Designing a nanobody against transketolase

The nanobody covered a patch of transketolase made up of a beta strand, the loop that followed it and parts of the neighbouring helices. This surface offered backbone groups for hydrogen bonding, a cluster of hydrophobic side chains and several polar or charged residues.

Target sequence: MECIVRHSVDDKVTVIAAGVTLHEALLAADELARKDIAIRVIDLFTVKPLDVITIITSAKATGGRVVTVEDHHPEGGIGEAVCAAVAMEPDIVVEQLAVVGVPRSGRSSELLNMFGIGASQIIQAVENLLEMD

Starting nanobody sequence: QVQLVESGGRLVQTGGSLRLSCAASGDTFSINANGWFRQAPGKEREFVAAINASDGSTYYADSVAGRFTISRDNAKNTVALQMNSLKPEDTAIYYCAAPVRRGRYQYSFYWGQGTQVTVSS

All structures were predicted, and every verdict on binding was computed from them rather than measured. Residues are numbered sequentially along each chain, without an antibody numbering scheme, and CDR1, CDR2 and CDR3 are the binder's variable loops. Each round edited the best design so far and was compared with it.

1. The edit Y107->F in CDR3 left predicted binding essentially unchanged. Like tyrosine, phenylalanine made backbone hydrogen bonds with target A98 and V100 and lay against target V99 and G116, although binder R104 lost its packing against target E95. The tyrosine hydroxyl seemed to contribute little here. The starting design was retained.

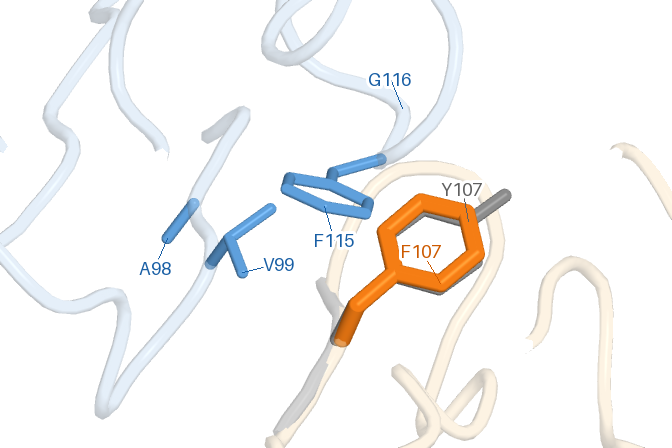
Binder edit Y107->F is shown with the old side chain in gray, the new one in orange and target A98, V99, F115 and G116 in blue. Throughout, dashed lines are the polar contacts of just the one model drawn; the text follows the consensus of the predictions, so the two can differ.

2. With S108->E in CDR3, predicted binding stayed about the same. Serine had only grazed target V100, whereas the longer glutamate rested against it, and binder Q106 gained packing with target Q96. Extra contact evidently did not guarantee a benefit, and the edit was not kept.

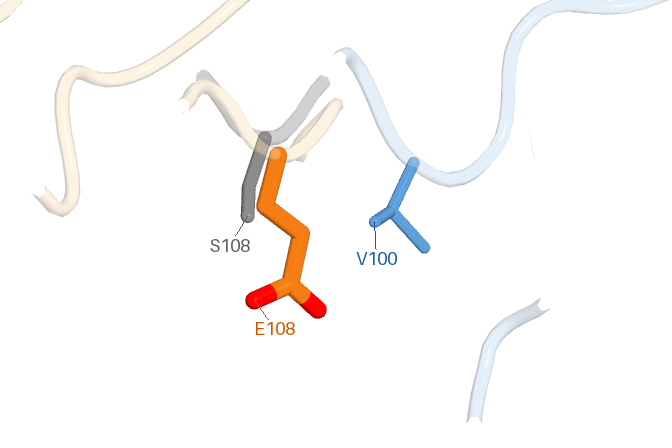
Binder edit S108->E is shown beside target V100.

3. The CDR2 pair N52->S/Y59->V was predicted to improve binding. Serine preserved the contact that asparagine had made with target M114. Valine stayed against target L111 but gave up tyrosine's contact with target E110, and binder R104 lost its packing against target E95. Smaller side chains may have fitted more comfortably against this helix, though neither edit was tested alone. Both were carried forward.

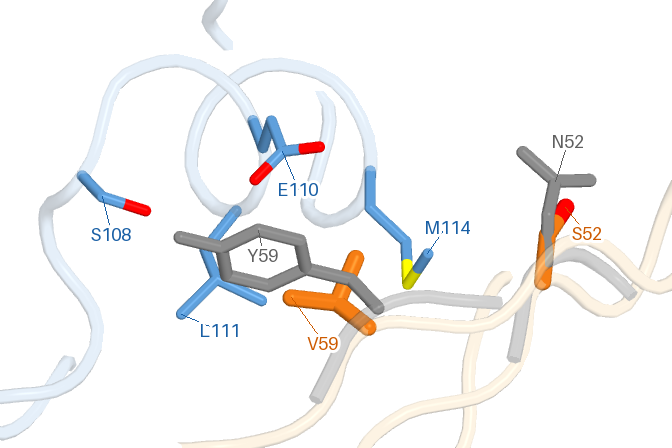
Binder edits N52->S/Y59->V are shown with target S108, E110, L111 and M114.

4. P99->V, near the start of CDR3, was predicted to improve binding and joined the best design so far. Proline and valine both leaned on target F115, so the contacts did not explain the gain. Valine may have matched the aromatic ring better, or freed the binder's backbone from proline's constraint while keeping the site hydrophobic.

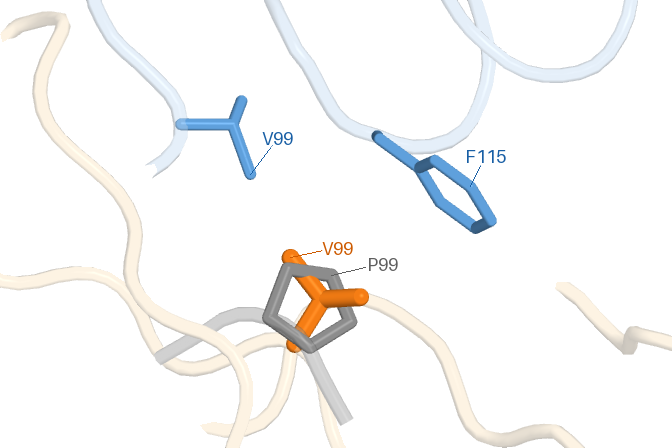
Binder edit P99->V is shown with the target's own V99 and F115.

5. The CDR3 edit Y105->R was predicted to improve binding. Arginine kept tyrosine's packing against target E95, L97 and A125 and its backbone hydrogen bond with target A98. It added a salt bridge to target E95 and traded a hydrogen bond to target N128 for one to Q124. Nearby, binder R104 regained its packing against target E95, while binder Q106 lost its bond to the backbone of target Q96. Arginine probably suited the site because its long stem could cover nonpolar surface while its charged tip met the glutamate. The edit was kept.

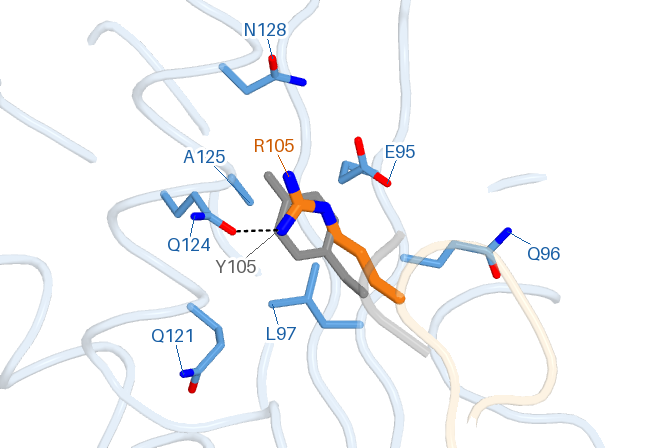
Binder edit Y105->R is shown among target E95, L97, Q124, A125 and N128.

6. Y107->W was predicted to impair binding severely. Tryptophan retained the backbone bonds with target A98 and V100 and the contact with target V99. It also reached target G116, which tyrosine no longer did in the best design so far. No lost contact accounted for the result, but the larger ring may have been hard to accommodate so close to the paired backbones. Tyrosine stayed.

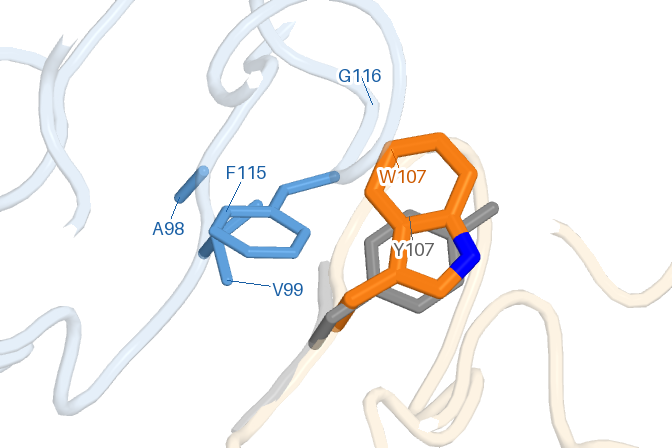
Binder edit Y107->W is shown with target A98, V99, F115 and G116.

7. At the same position, Y107->R was predicted to impair binding sharply. The backbone bonds and the contact with target V99 persisted, and arginine also touched target G116, so the contacts again offered no explanation. A plausible cost was placing a charge in largely nonpolar surroundings, without the acidic partner available to binder R105. The edit was dropped.

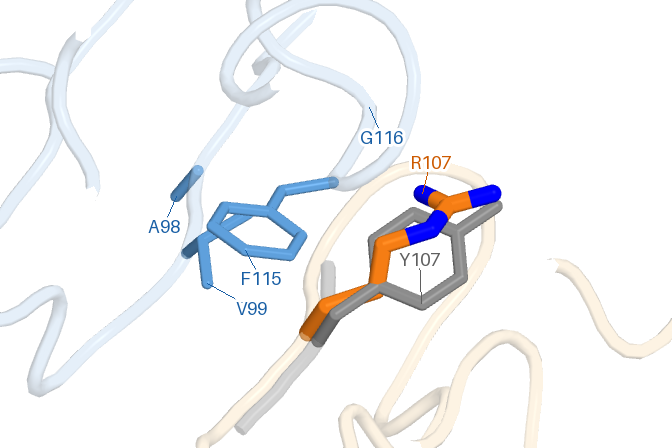
Binder edit Y107->R is shown beside target A98, V99, F115 and G116.

8. The combination S57->V/R105->E/F109->L was predicted to impair binding greatly. The variant could not be placed reliably on the target, so its contacts were unknown. Previously, binder S57 had brushed target M114, binder R105 had paired with target E95, and binder F109 had nestled among target V99, G101, V102, P103 and F115. Charge repulsion and the loss of a well-surrounded aromatic ring were both plausible causes, but their effects could not be separated. None of the edits was kept.

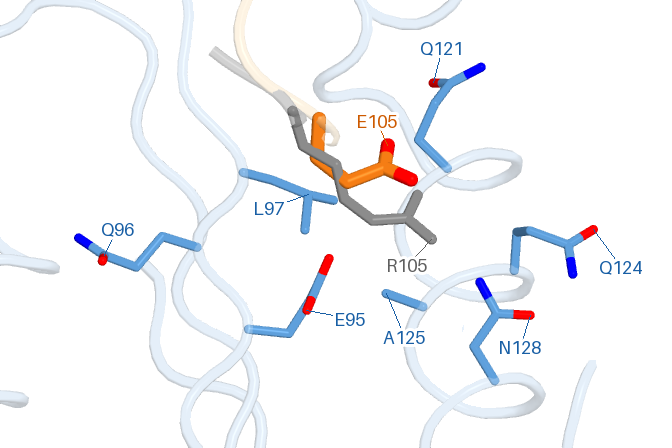
Binder edit R105->E is shown with target E95, L97, Q124, A125 and N128.

9. For I51->R/R104->H/Y107->L, the prediction was a large impairment of binding. Binder position 51 remained at the fringe of target M114. Histidine replaced arginine's packing and salt bridge at target E95 with a hydrogen bond, while leucine preserved tyrosine's backbone bonds and its contact with target V99. The lost charge pair, the missing flat ring or the new arginine in CDR2 could each have contributed. The set was discarded.

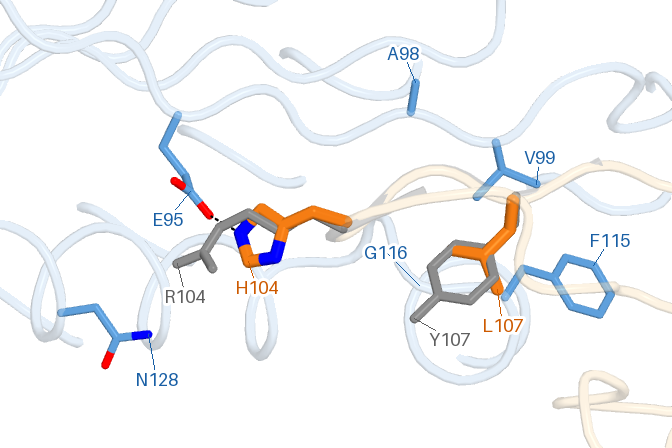
Binder edits R104->H/Y107->L are shown with target E95, A98, V99, F115, G116 and N128.

10. The single CDR3 edit R104->Q was predicted to impair binding. Arginine had lain against target E95 and formed a salt bridge with it, whereas glutamine found no lasting contact with the target. This suggested that a long polar side chain was insufficient here and that the positive charge mattered. Arginine was retained.

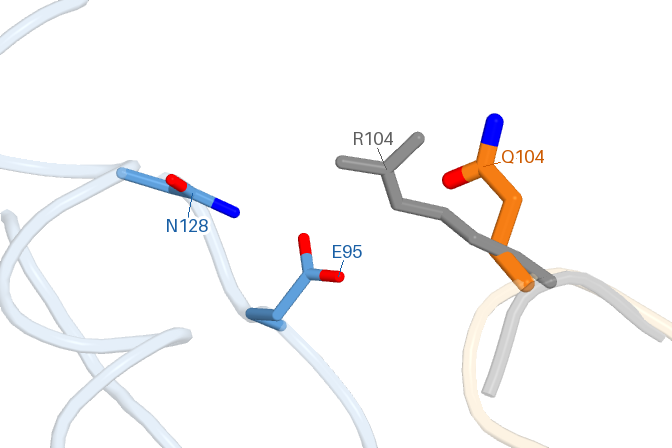
Binder edit R104->Q is shown near target E95 and N128.

11. R105->V was predicted to impair binding heavily. Valine touched target E95, Q96 and L97, but lost the salt bridge to E95, the contact with target A125, the hydrogen bond to target Q124 and even the backbone bond with target A98. A short, branched side chain apparently could not span the distance from strand to helix as arginine and tyrosine had. The edit was set aside.

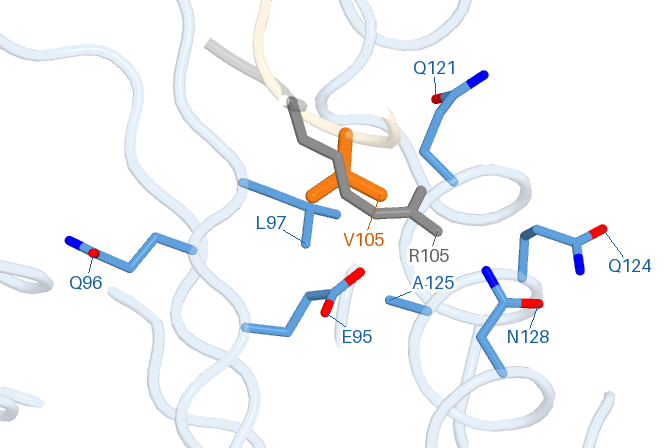
Binder edit R105->V is shown among target E95, Q96, L97, Q124 and A125.

12. Together, A33->Y/Q106->H, in CDR1 and CDR3, were predicted to impair binding severely. No dependable bound arrangement emerged. Before the edits, binder A33 had sat against target M114, and binder Q106 had only skimmed target Q96 and A98. Tyrosine may have been too bulky for the space alanine occupied, although a contribution from histidine could not be excluded. Neither edit went forward.

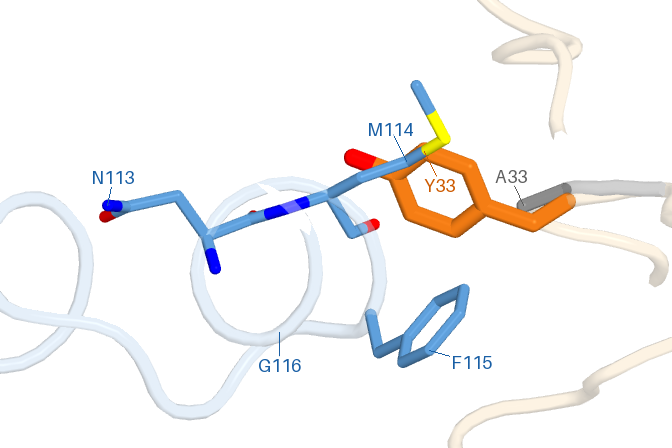
Binder edit A33->Y is shown near target N113, M114, F115 and G116, with the variant laid onto the earlier design's pose.

13. The charge reversal R104->E was predicted to impair binding greatly and was not kept. Glutamate made no stable target contact in place of arginine's salt bridge, and neighbouring binder R105 lost its packing against target E95. The penalty exceeded that of neutral glutamine, consistent with an attraction to target E95 turning into repulsion.

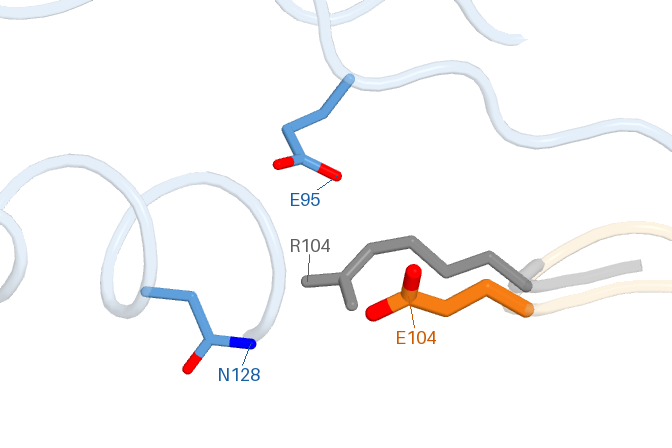
Binder edit R104->E is shown with target E95 and N128.

14. In CDR2, I51->V made no appreciable difference to predicted binding. Isoleucine and valine each had only glancing contact with target M114, so this conservative trim probably altered little that the target encountered. The best design so far kept isoleucine.

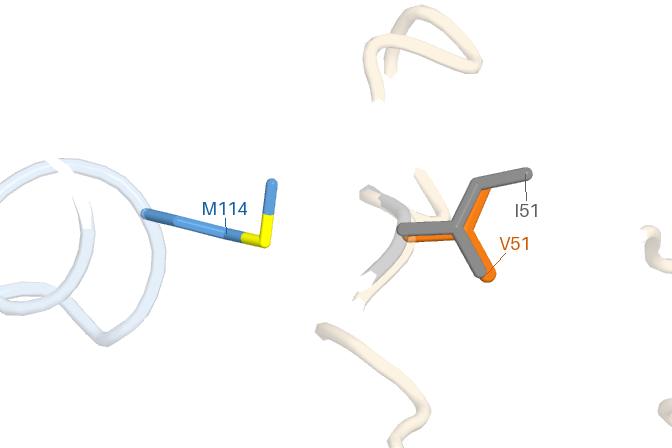
Binder edit I51->V is shown beside target M114.

15. The CDR3 combination R102->Q/Y107->F/S108->E was predicted to improve binding. Binder position 102 had no persistent target contact before or after. Phenylalanine kept tyrosine's backbone bonds and contact with target V99 while adding target G116, and glutamate settled against target V100. Binder Q106 also recovered its hydrogen bond to the backbone of target Q96. Since Y107->F and S108->E had each been neutral in the starting design, the gain might have come from R102->Q, from the combination or from the changed background. All three were carried forward.

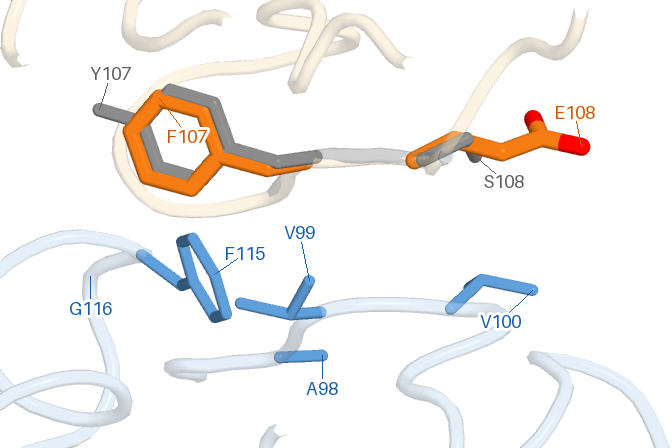
Binder edits Y107->F/S108->E are shown with target A98, V99, V100, F115 and G116.

16. I51->T/R104->P/R105->L was predicted to impair binding sharply. Threonine, like isoleucine, scarcely met target M114. Proline made no sustained contact, and leucine kept target E95, L97 and the backbone bond with A98 but lost target Q124 and A125. The salt bridges to target E95 disappeared, as did the contact of binder A33 with target M114 and the bond from binder Q106 to target Q96. Losing the arginines was a likely cause, given earlier rounds, though no edit was isolated. The set was discarded.

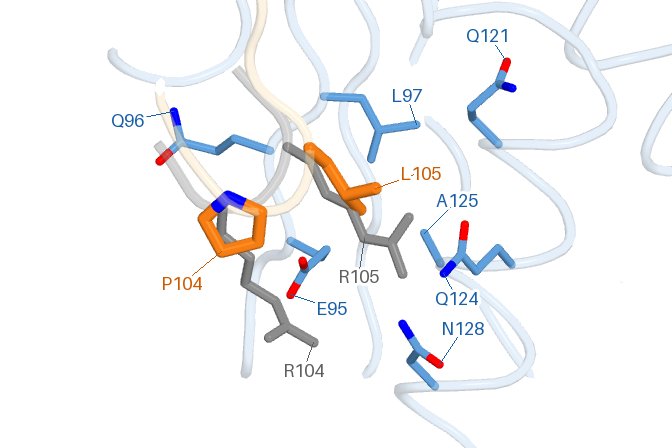
Binder edits R104->P/R105->L are shown among target E95, L97, Q124, A125 and N128.

The overall best design came from round 15. It carried N52->S/Y59->V/P99->V/R102->Q/Y105->R/Y107->F/S108->E and was predicted to bind far better than the starting nanobody.

Final sequence: QVQLVESGGRLVQTGGSLRLSCAASGDTFSINANGWFRQAPGKEREFVAAISASDGSTVYADSVAGRFTISRDNAKNTVALQMNSLKPEDTAIYYCAAVVRQGRRQFEFYWGQGTQVTVSS

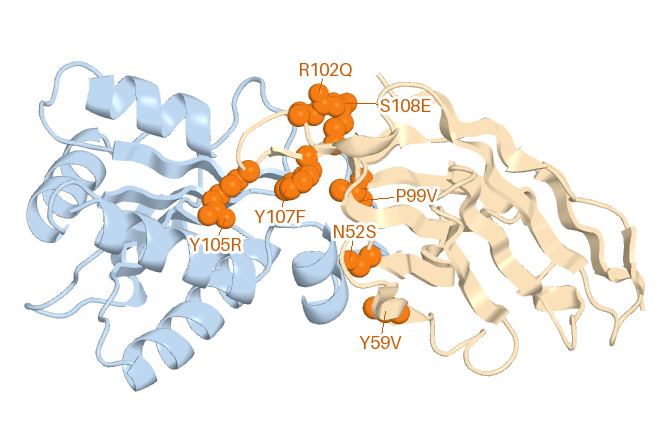
The whole final complex is shown with the target in pale blue, the binder in pale orange and the side chains that differ from the start as orange spheres.

Against this target, the predictions favored a CDR3 that ran alongside the strand, with binder positions 105, 107 and 109 making backbone hydrogen bonds to target A98 and V100. They favored arginine at binder positions 104 and 105 beside target E95, with the latter long enough to reach target Q124 and A125. Binder position 107 was best served by phenylalanine or tyrosine. Binder F109 lay in the hydrophobic patch around target V99, P103 and F115, although it was never edited alone.

Around target L111, M114 and F115, the favored design used compact side chains: binder A33, S52, V59 and V99. The unedited framework completed the interface, with binder F37 and W111 against target P103 and binder R45 and F47 hydrogen bonded to target S105. The predictions argued against removing or reversing the positive charges near target E95, shortening binder position 105, and placing tryptophan or arginine at binder position 107. Less certainly, because the edits came in groups, they also discouraged bulk at binder position 33 and leucine at binder positions 107 and 109.